# Nanobody changes against a mycothiol-dependent maleylpyruvate isomerase domain protein

The target is a mycothiol-dependent maleylpyruvate isomerase metal-binding domain-containing protein from Actinomycetota.

Target sequence: MTTAAAEHRTVAGGFTDRVLGVAPDGWDAPAPVAGWVARDVVRHLVEWFPGFLKAGSGIDLPHGPSADEDPVAAWTVHSDAVQALLDDPATASRTLTNRHLGELPLDLAIDRFYTSDVFMHTWDLARATGQDEKLDPVRCAALLEGMLPMDEVLRASGQYGPRVEVADDADVQTRLLAFIGRTP

Starting nanobody, numbered sequentially along the chain: DVQLVESGGGLVQPGGSLRLSCAYSGSGFILIFVDWYRQAPGKERELVAGILVNFALSADSTNYADSVKGRFTISRDSAKNTVYLQMNSLKPEDTAVYYCNAFVFGYRGFGSYWGQGTQVTVSS

Computed backbone of the complex, before any changes:
């Protein structure tokens, strides 16, 4: 098992815990992403990644039911497939090839673009559904450090408002959430 | 949400030209790159051209499949939220449904989005 596979198992496991913890009528609760309810967090994570993976690696992921119909099954089928891919020893020799991003080891590409997305969205689901909002502070720090070079680009795009203000002594999770446009 | 809408397809004679548009809309994201793909009947979807957005104010980076180099040009007009594919010297082999794909980052995290496609038919 690669470091990326172990990291994804932990991060996706945390998201899965929140998926399984949603109360029966909790899937329509508003999420911190404008216009989203809780099930839209799952829909986003299961819908964008398969096409990205197919385009860059030729790998077809299995499709679960629609997140609109059954968000738990949608996540479970998808998450199990991604983890199985990462756990497959053959993945160590596979690449994701994108003319803009270059040729990346497949496990690194998943870690960089997908595992990070799952991690950030764990907070969104937790907040929407009244569950434990605590994220791993070590991963928060690492992700925030990796994203800081994008800060000026994000602000200059005209697509973001001003930075969400945080206290100078705010913990790293609060700083990460503010950086990605959330109000902790 | 991020939405992509292709337009500009149609029927054209060999040697003719078309300009495809990929209009993107939504808020709370930045565009990382846009690719044009095409898919002929019974064939796998193939990359045609791509544009990497350069946020440091220098020119965007572009790339092309060998089969279209010198005939097709990808460009971006950020004021119109549109990526274009100018297709010149069209051949019957260019007949396909053309799709745009955008990779983005924003409030919704990373995402990869596809338009519905626009048909290009090159026939005499």
């Amino acid at each position: 098992m690669t470091t990326a596979a172990a990291e994804h198992r932990t991060v996706a496991g945390g998201f899965t815990d929140r998926v399984l913890g949603v109360a029966p009528d909790g899937w329509d609760a508003p999420a911190p992403v404008a216009g989203w309810v809780a099930r839209d967090v799952v829909r986003h994570l299961v819908e964008w990644f398969p096409g990205f993976l197919k385009a860059g690696s030729g790998i077809d992921l299995p499709h679960g039911p629609s997140a609109d119909e059954d968000p738990v099954a949608a996540w479970t089928v998808h998450s199990d497939a991604v983890q199985a891919l990462l756990d497959d020893p053959a993945t160590a020799s596979r690449t994701l090839t994108n003319r803009h991003l270059g040729e990346l080891p497949l496990d690194l590409a998943i870690d960089r673009f997908y595992t990070s997305d799952v991690f950030m969205h764990t907070w969104d689901l937790a907040r929407a559904t009244g569950q434990d909002e605590k994220l791993d502070p070590v991963r928060c720090a690492a992700l925030l450090e990796g994203m800081l070079p994008m800060d000026e680009v994000l602000r200059a795009s005209g697509q973001y408002g001003p930075r969400v203000e945080v206290a100078d002594d705010a913990d790293v999770q609060t700083r990460l959430l503010a950086f990605i446009g959330r109000t902790p | 949400d991020v939405q992509l809408v292709e337009s500009g397809g149609g029927l054209v004679q060999p040697g003719g030209s078309l300009r495809l548009s990929c209009a993107y809309s939504g808020s709370g994201f930045i565009l990382i790159f846009v690719d044009w793909y095409r898919q002929a009947p019974g064939k796998e979807r193939e990359l045609v051209a791509g544009i990497l957005v350069n946020f440091a104010l220098s020119a965007d980076s572009t790339n092309y499949a060998d089969s279209v180099k010198g005939r097709f040009t990808i460009s971006r007009d950020s004021a119109k939220n549109t990526v274009y594919l100018q297709m010149n010297s069209l051949k019957p082999e260019d007949t396909a449904v053309y799709y745009c794909n955008a990779f983005v980052f924003g409030y919704r995290g990373f995402g990869s989005y596809w338009g519905q496609g626009t048909q290009v038919t090159v026939s005499s």

However believable they seem, all structures and binding effects here are computed predictions, not measurements.

## The CDR loops and the target's 98–101 segment

What does F33P do in the binder's CDR1?

Prediction: Binding is greatly reduced, and the starting design stays the current lead. F33 rests against target N98, H100 and L101, whereas the proline mutant has no reliable placement on the target. Proline removes the aromatic surface and constrains the backbone, and either could be responsible.

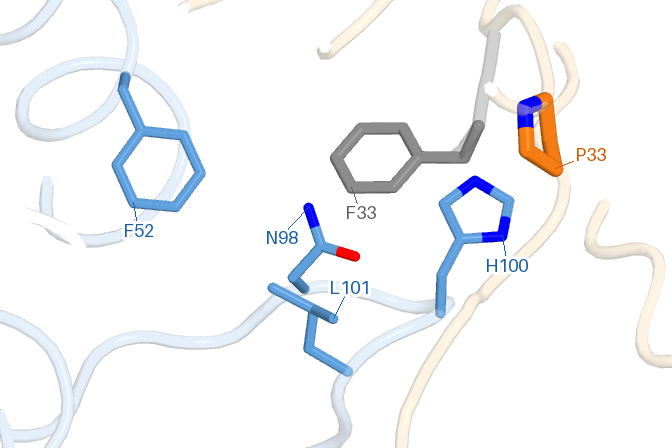
F33P laid onto the earlier pose near target N98, H100 and L101, with the old side chain gray, the new one orange and target residues blue. The close-ups each come from a single predicted structure, whose polar contacts are dashed; the discussion ignores those that don't recur across predictions.

How do F55Y in CDR2 and Y107V in CDR3 fare together?

Prediction: The pair improves binding, and both changes enter the current lead. Y55 touches target V153 just as phenylalanine does. V107 keeps the packing on target Y160 and the backbone hydrogen bond to R182, but gives up a backbone bond to Y160 and contact with I180 and G181. These contacts do not explain the gain, and neither change can be credited alone.

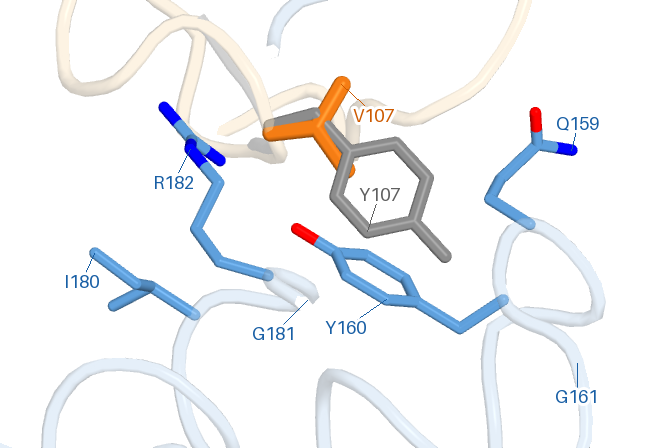
Y107V beside target Y160, I180, G181 and R182.

What follows from combining G50K in CDR2 with S112T in CDR3?

Prediction: This mutant falls far behind, with no dependable pose. In the current lead, G50 grazes target H100 and S112 lies against target F52. Both replacements add bulk, so crowding is possible at either site.

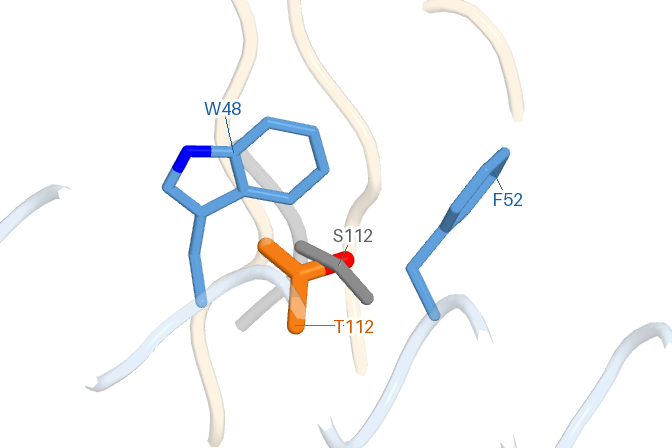
S112T near target W48 and F52.

And G50F by itself?

Prediction: It weakens binding. The new ring reaches target R99 and H100, but the binder's framework loses two contacts with R99: packing from N63 and a backbone hydrogen bond from Y64. Filling the space above glycine seems to displace useful neighbors.

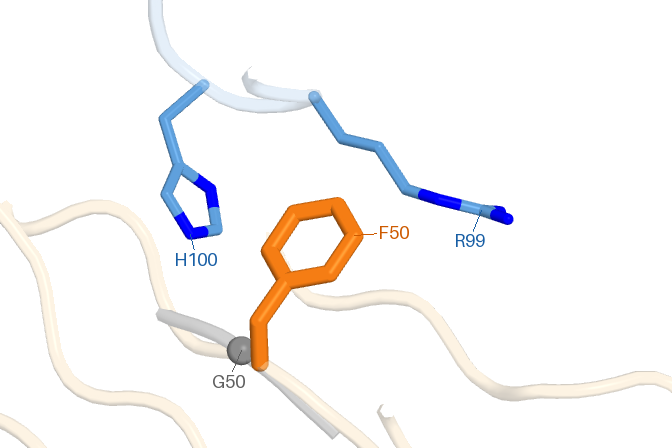
G50F next to target R99 and H100.

What about G50R together with G111A in CDR3?

Prediction: The mutant is far inferior by the score and finds no convincing position on the target. G50 only brushes target H100, as G111 does target W48. Either glycine may matter for its small size or backbone freedom, but a paired change cannot show which.

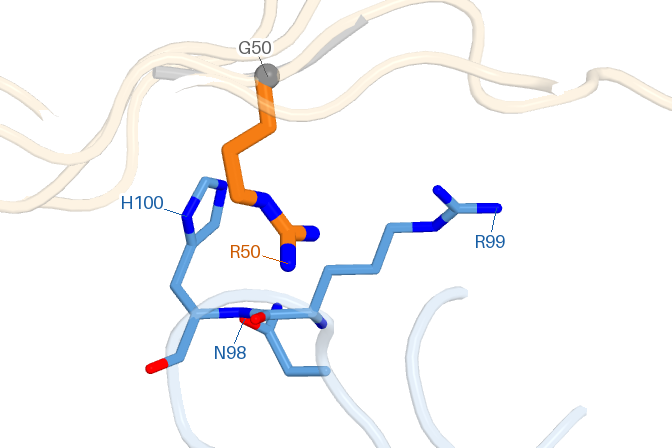
G50R laid onto the earlier pose near target N98, R99 and H100.

## The target's 152–160 stretch

Can CDR3 accommodate G106D?

Prediction: Binding is severely impaired, and no trustworthy pose emerges. G106 makes only slight contact with target Y160, so its value may lie in shaping the loop. Aspartate both restricts the backbone and introduces a charge that would be costly to bury.

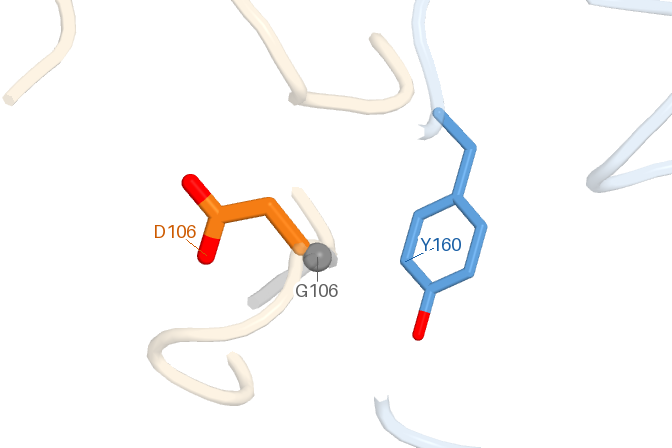
G106D beside target Y160.

What happens with A56L in CDR2?

Prediction: Binding is improved, and L56 joins the current lead. Alanine has no consistent target contact, while leucine reaches target E152, and binder I30 gains contact with target Q159. The longer side chain probably covers unused surface, since even glutamate offers a nonpolar stem to pack against.

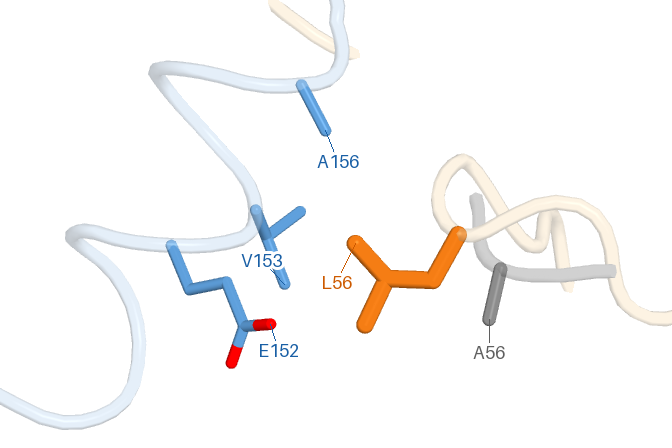
A56L near target E152, V153 and A156.

## CDR3 and the surface around target H44 and W48

How does the binder respond to Y113E?

Prediction: This CDR3 mutant comes out behind. Tyrosine skims target H44, and glutamate makes no lasting contact. Binder R108 picks up target V33, but S112 loses target F52 and I30 loses target Q159. The tyrosine may support the loop more than it grips the target.

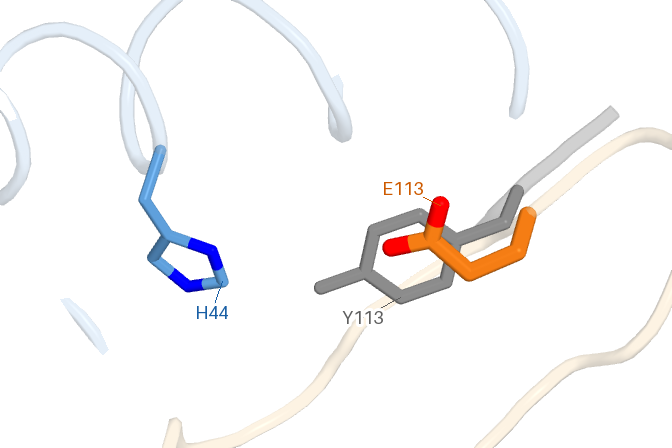
Y113E near target H44.

What is the effect of G50N plus R108S?

Prediction: Together they weaken binding sharply. N50 presses against target R99 and H100, while S108 preserves arginine's packing on target W36 and backbone hydrogen bonds to H44 and H121. Binder W114 gains target A55, and I30 loses target Q159. Given the result for G50F, position 50 is the likelier cause, though this pair does not isolate it.

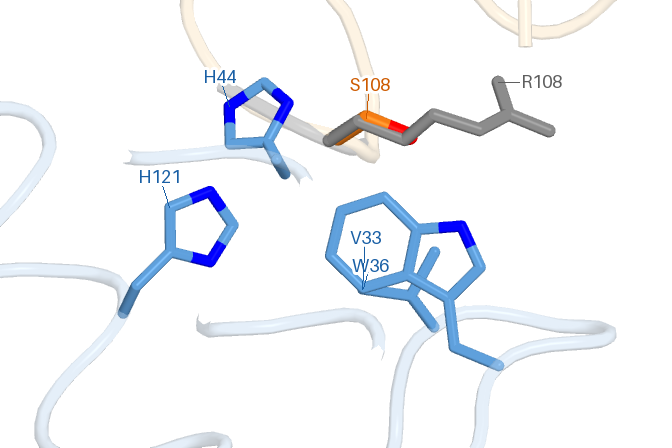
R108S among target V33, W36, H44 and H121.

Does Y113N behave differently from Y113E?

Prediction: It too impairs binding, and by a large margin. Asparagine loses the light touch on target H44, and I30 again leaves target Q159. Binder D1 gains a hydrogen bond to H44 and R108 reaches target V33, without rescuing the mutant. Since charged and neutral replacements both suffer, the missing ring is a plausible common cause.

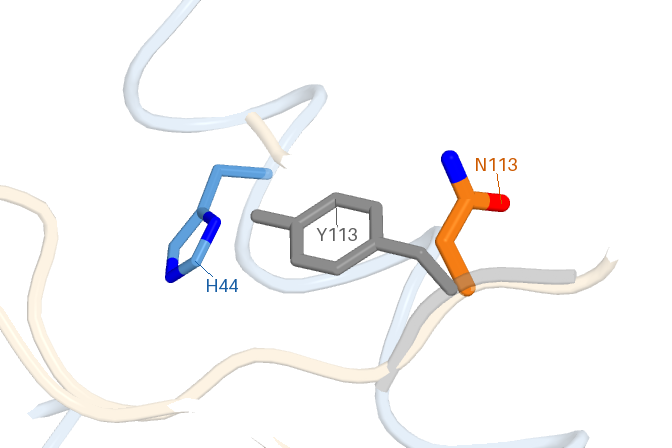
Y113N near target H44.

Where does R108Y leave the design?

Prediction: Binding is essentially unchanged, so the current lead keeps arginine. Tyrosine retains the contact with target W36 and adds V33. The hydrogen bonds to target H44 and H121 persist, as suits bonds made through the backbone.

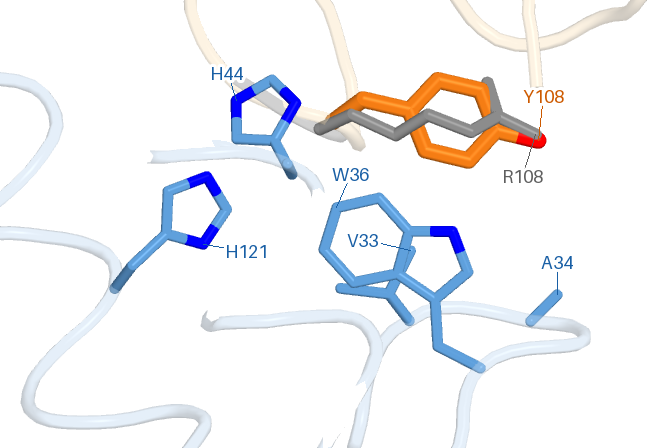
R108Y among target V33, W36, H44 and H121.

What does S112Y bring?

Prediction: Binding is much reduced. Tyrosine still meets target F52, but contacts shift in other loops. Binder Y55 trades target V153 and S157 for L101, F29 replaces I30 against target Q159, and D35 forms a salt bridge with target R99. The large ring may push the whole nanobody into a poorer fit.

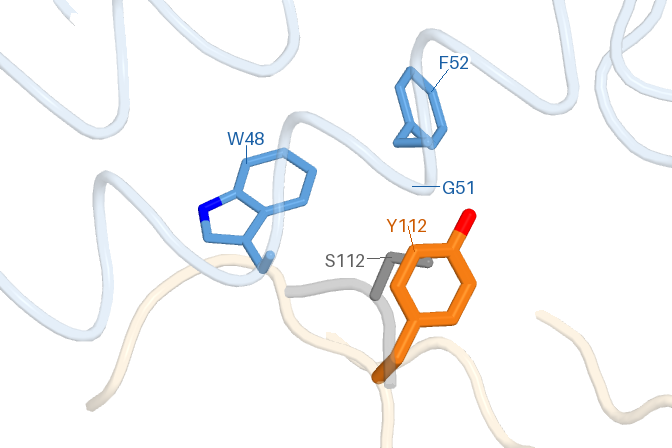
S112Y beside target W48, G51 and F52.

What happens when the only change is G111R?

Prediction: The mutant lands far behind and has no credible bound arrangement. G111 lies lightly against target H44 and W48. Both mutants that replace it lose their pose, which suggests that this spot needs glycine's compactness or flexibility.

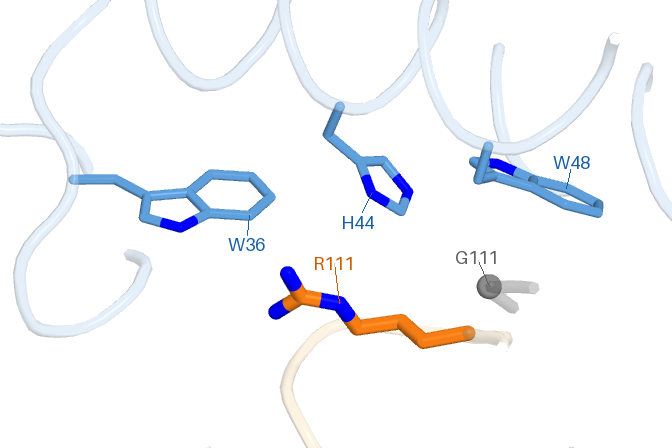
G111R near target W36, H44 and W48.

How does S112D compare with the current lead?

Prediction: It is markedly inferior by the score. Aspartate loses serine's contact with target F52 and merely grazes W48, while I30 loses target Q159. A charge probably suits this aromatic patch poorly. With threonine and tyrosine also appearing in much poorer mutants, the site seems to favor something very small and neutral.

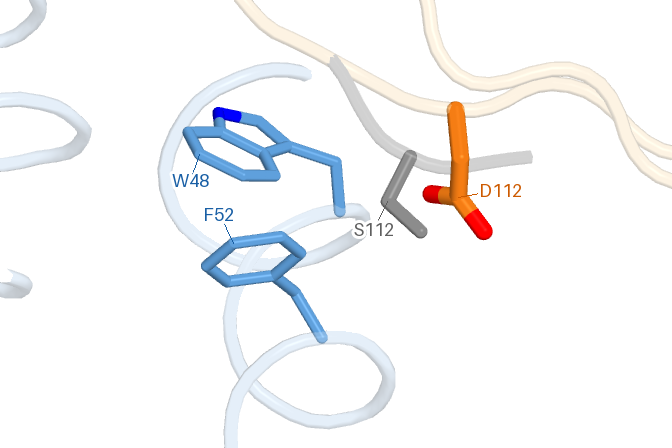
S112D beside target W48 and F52.

What does reversing a charge with R108E do?

Prediction: Binding stays about level, and the change is not kept. Glutamate maintains the packing on target W36 and both backbone bonds, to H44 and H121, so charge appears to matter little here. I30 loses target Q159 in this mutant too, making that loss a weak explanation for the earlier declines.

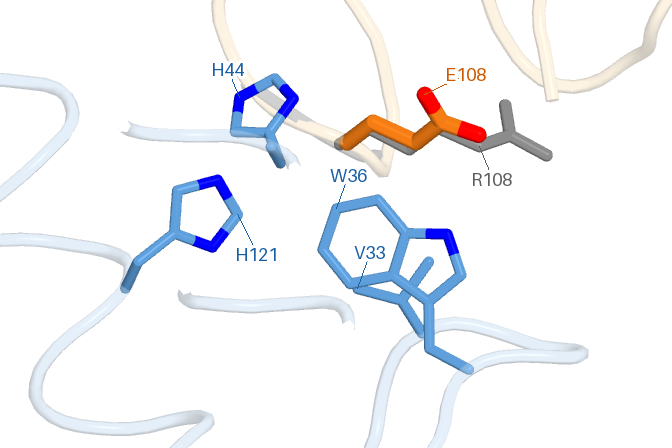
R108E among target V33, W36, H44 and H121.

What comes of F110W?

Prediction: The change strengthens binding and becomes part of the current lead. Tryptophan keeps phenylalanine's backbone hydrogen bonds to target H44, W48 and D117 and its packing on target W48 and F113. It also packs against target D117 and M150, so the larger ring probably fills the pocket more completely without disturbing the backbone.

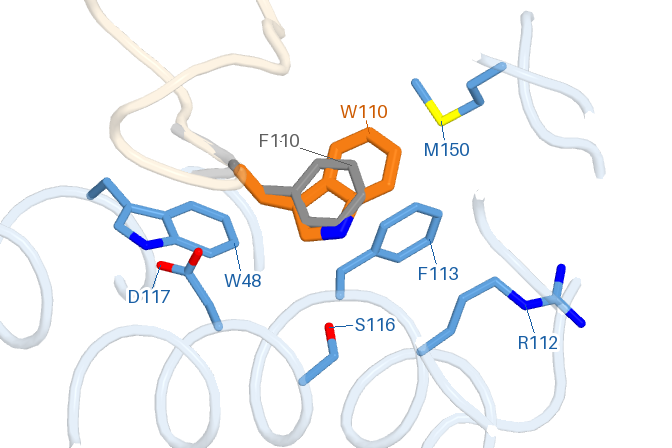
F110W among target W48, F113, D117 and M150.

## Around target H100

How does L52S in CDR2 fare?

Prediction: It comes out roughly even, and leucine stays. Leucine's packing against target H100 gives way to a hydrogen bond from serine. Histidine can support either interaction, and the two appear to be of similar value here.

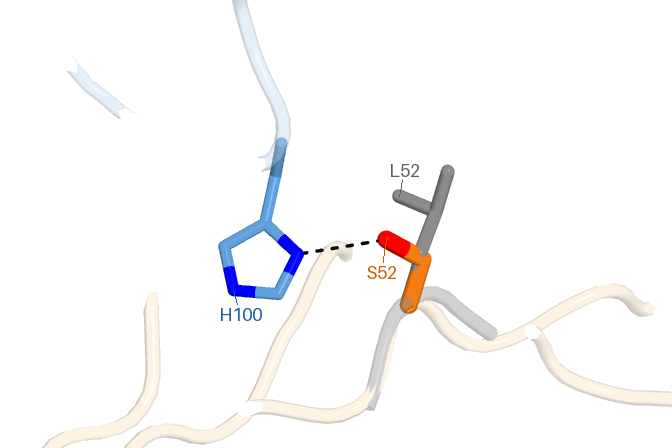
L52S beside target H100.

And D35H in CDR1?

Prediction: Binding is greatly weakened, so aspartate remains. Histidine still hydrogen-bonds to target H100 and adds packing against it, so the contacts do not explain the decline. Aspartate's charge or smaller size may be the better match.

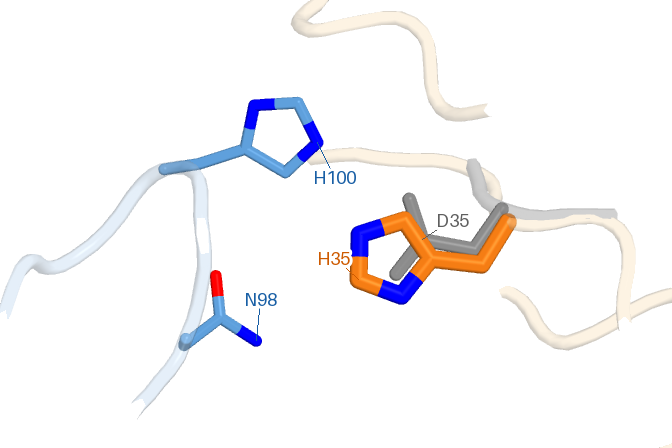
D35H near target N98 and H100.

## What this target wants from a binder

The best design carries F55Y, A56L, Y107V and F110W, and its predicted binding is far better than that of the start, with a confidently modelled interface.

Final sequence: DVQLVESGGGLVQPGGSLRLSCAYSGSGFILIFVDWYRQAPGKERELVAGILVNYLLSADSTNYADSVKGRFTISRDSAKNTVYLQMNSLKPEDTAVYYCNAFVFGVRGWGSYWGQGTQVTVSS

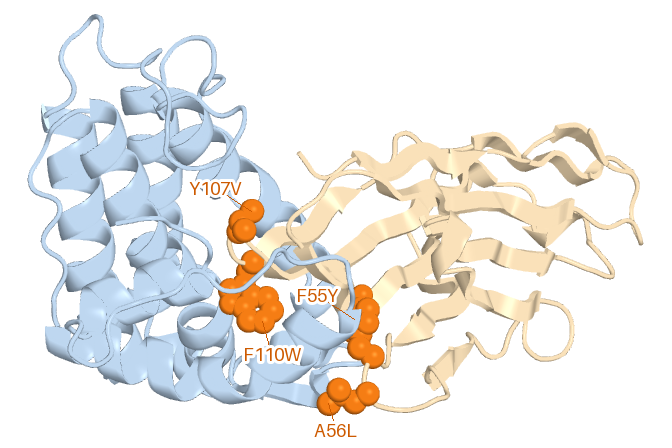
The whole final complex, with the target pale blue, the binder pale orange and side chains that differ from the start as orange spheres.

The predictions favor a hydrophobic CDR3 with its backbone hydrogen bonds in place. Binder W110 fits against target W48, F113 and M150, while its backbone bonds to H44, W48 and D117. Binder F103 and F105, never varied here, cover target F52 and F113, and M147, M150 and L154, respectively. Position 108 bonds to target H44 and H121 through its backbone and accepts arginine, tyrosine or glutamate about equally.

In CDR2, the models prefer leucine to alanine at 56, against target E152 and V153. Y55 and V107 are supported only as a pair. Around target H100, they favor keeping the binder's aromatic F33 and acidic D35, with either leucine or serine at 52.

The changes to avoid, by these predictions, are replacing binder glycines 50, 106 or 111, adding bulk or charge at 112, and exchanging the ring of Y113 for a smaller polar side chain. These residues make modest target contacts, yet they seem to let the main interface sit properly.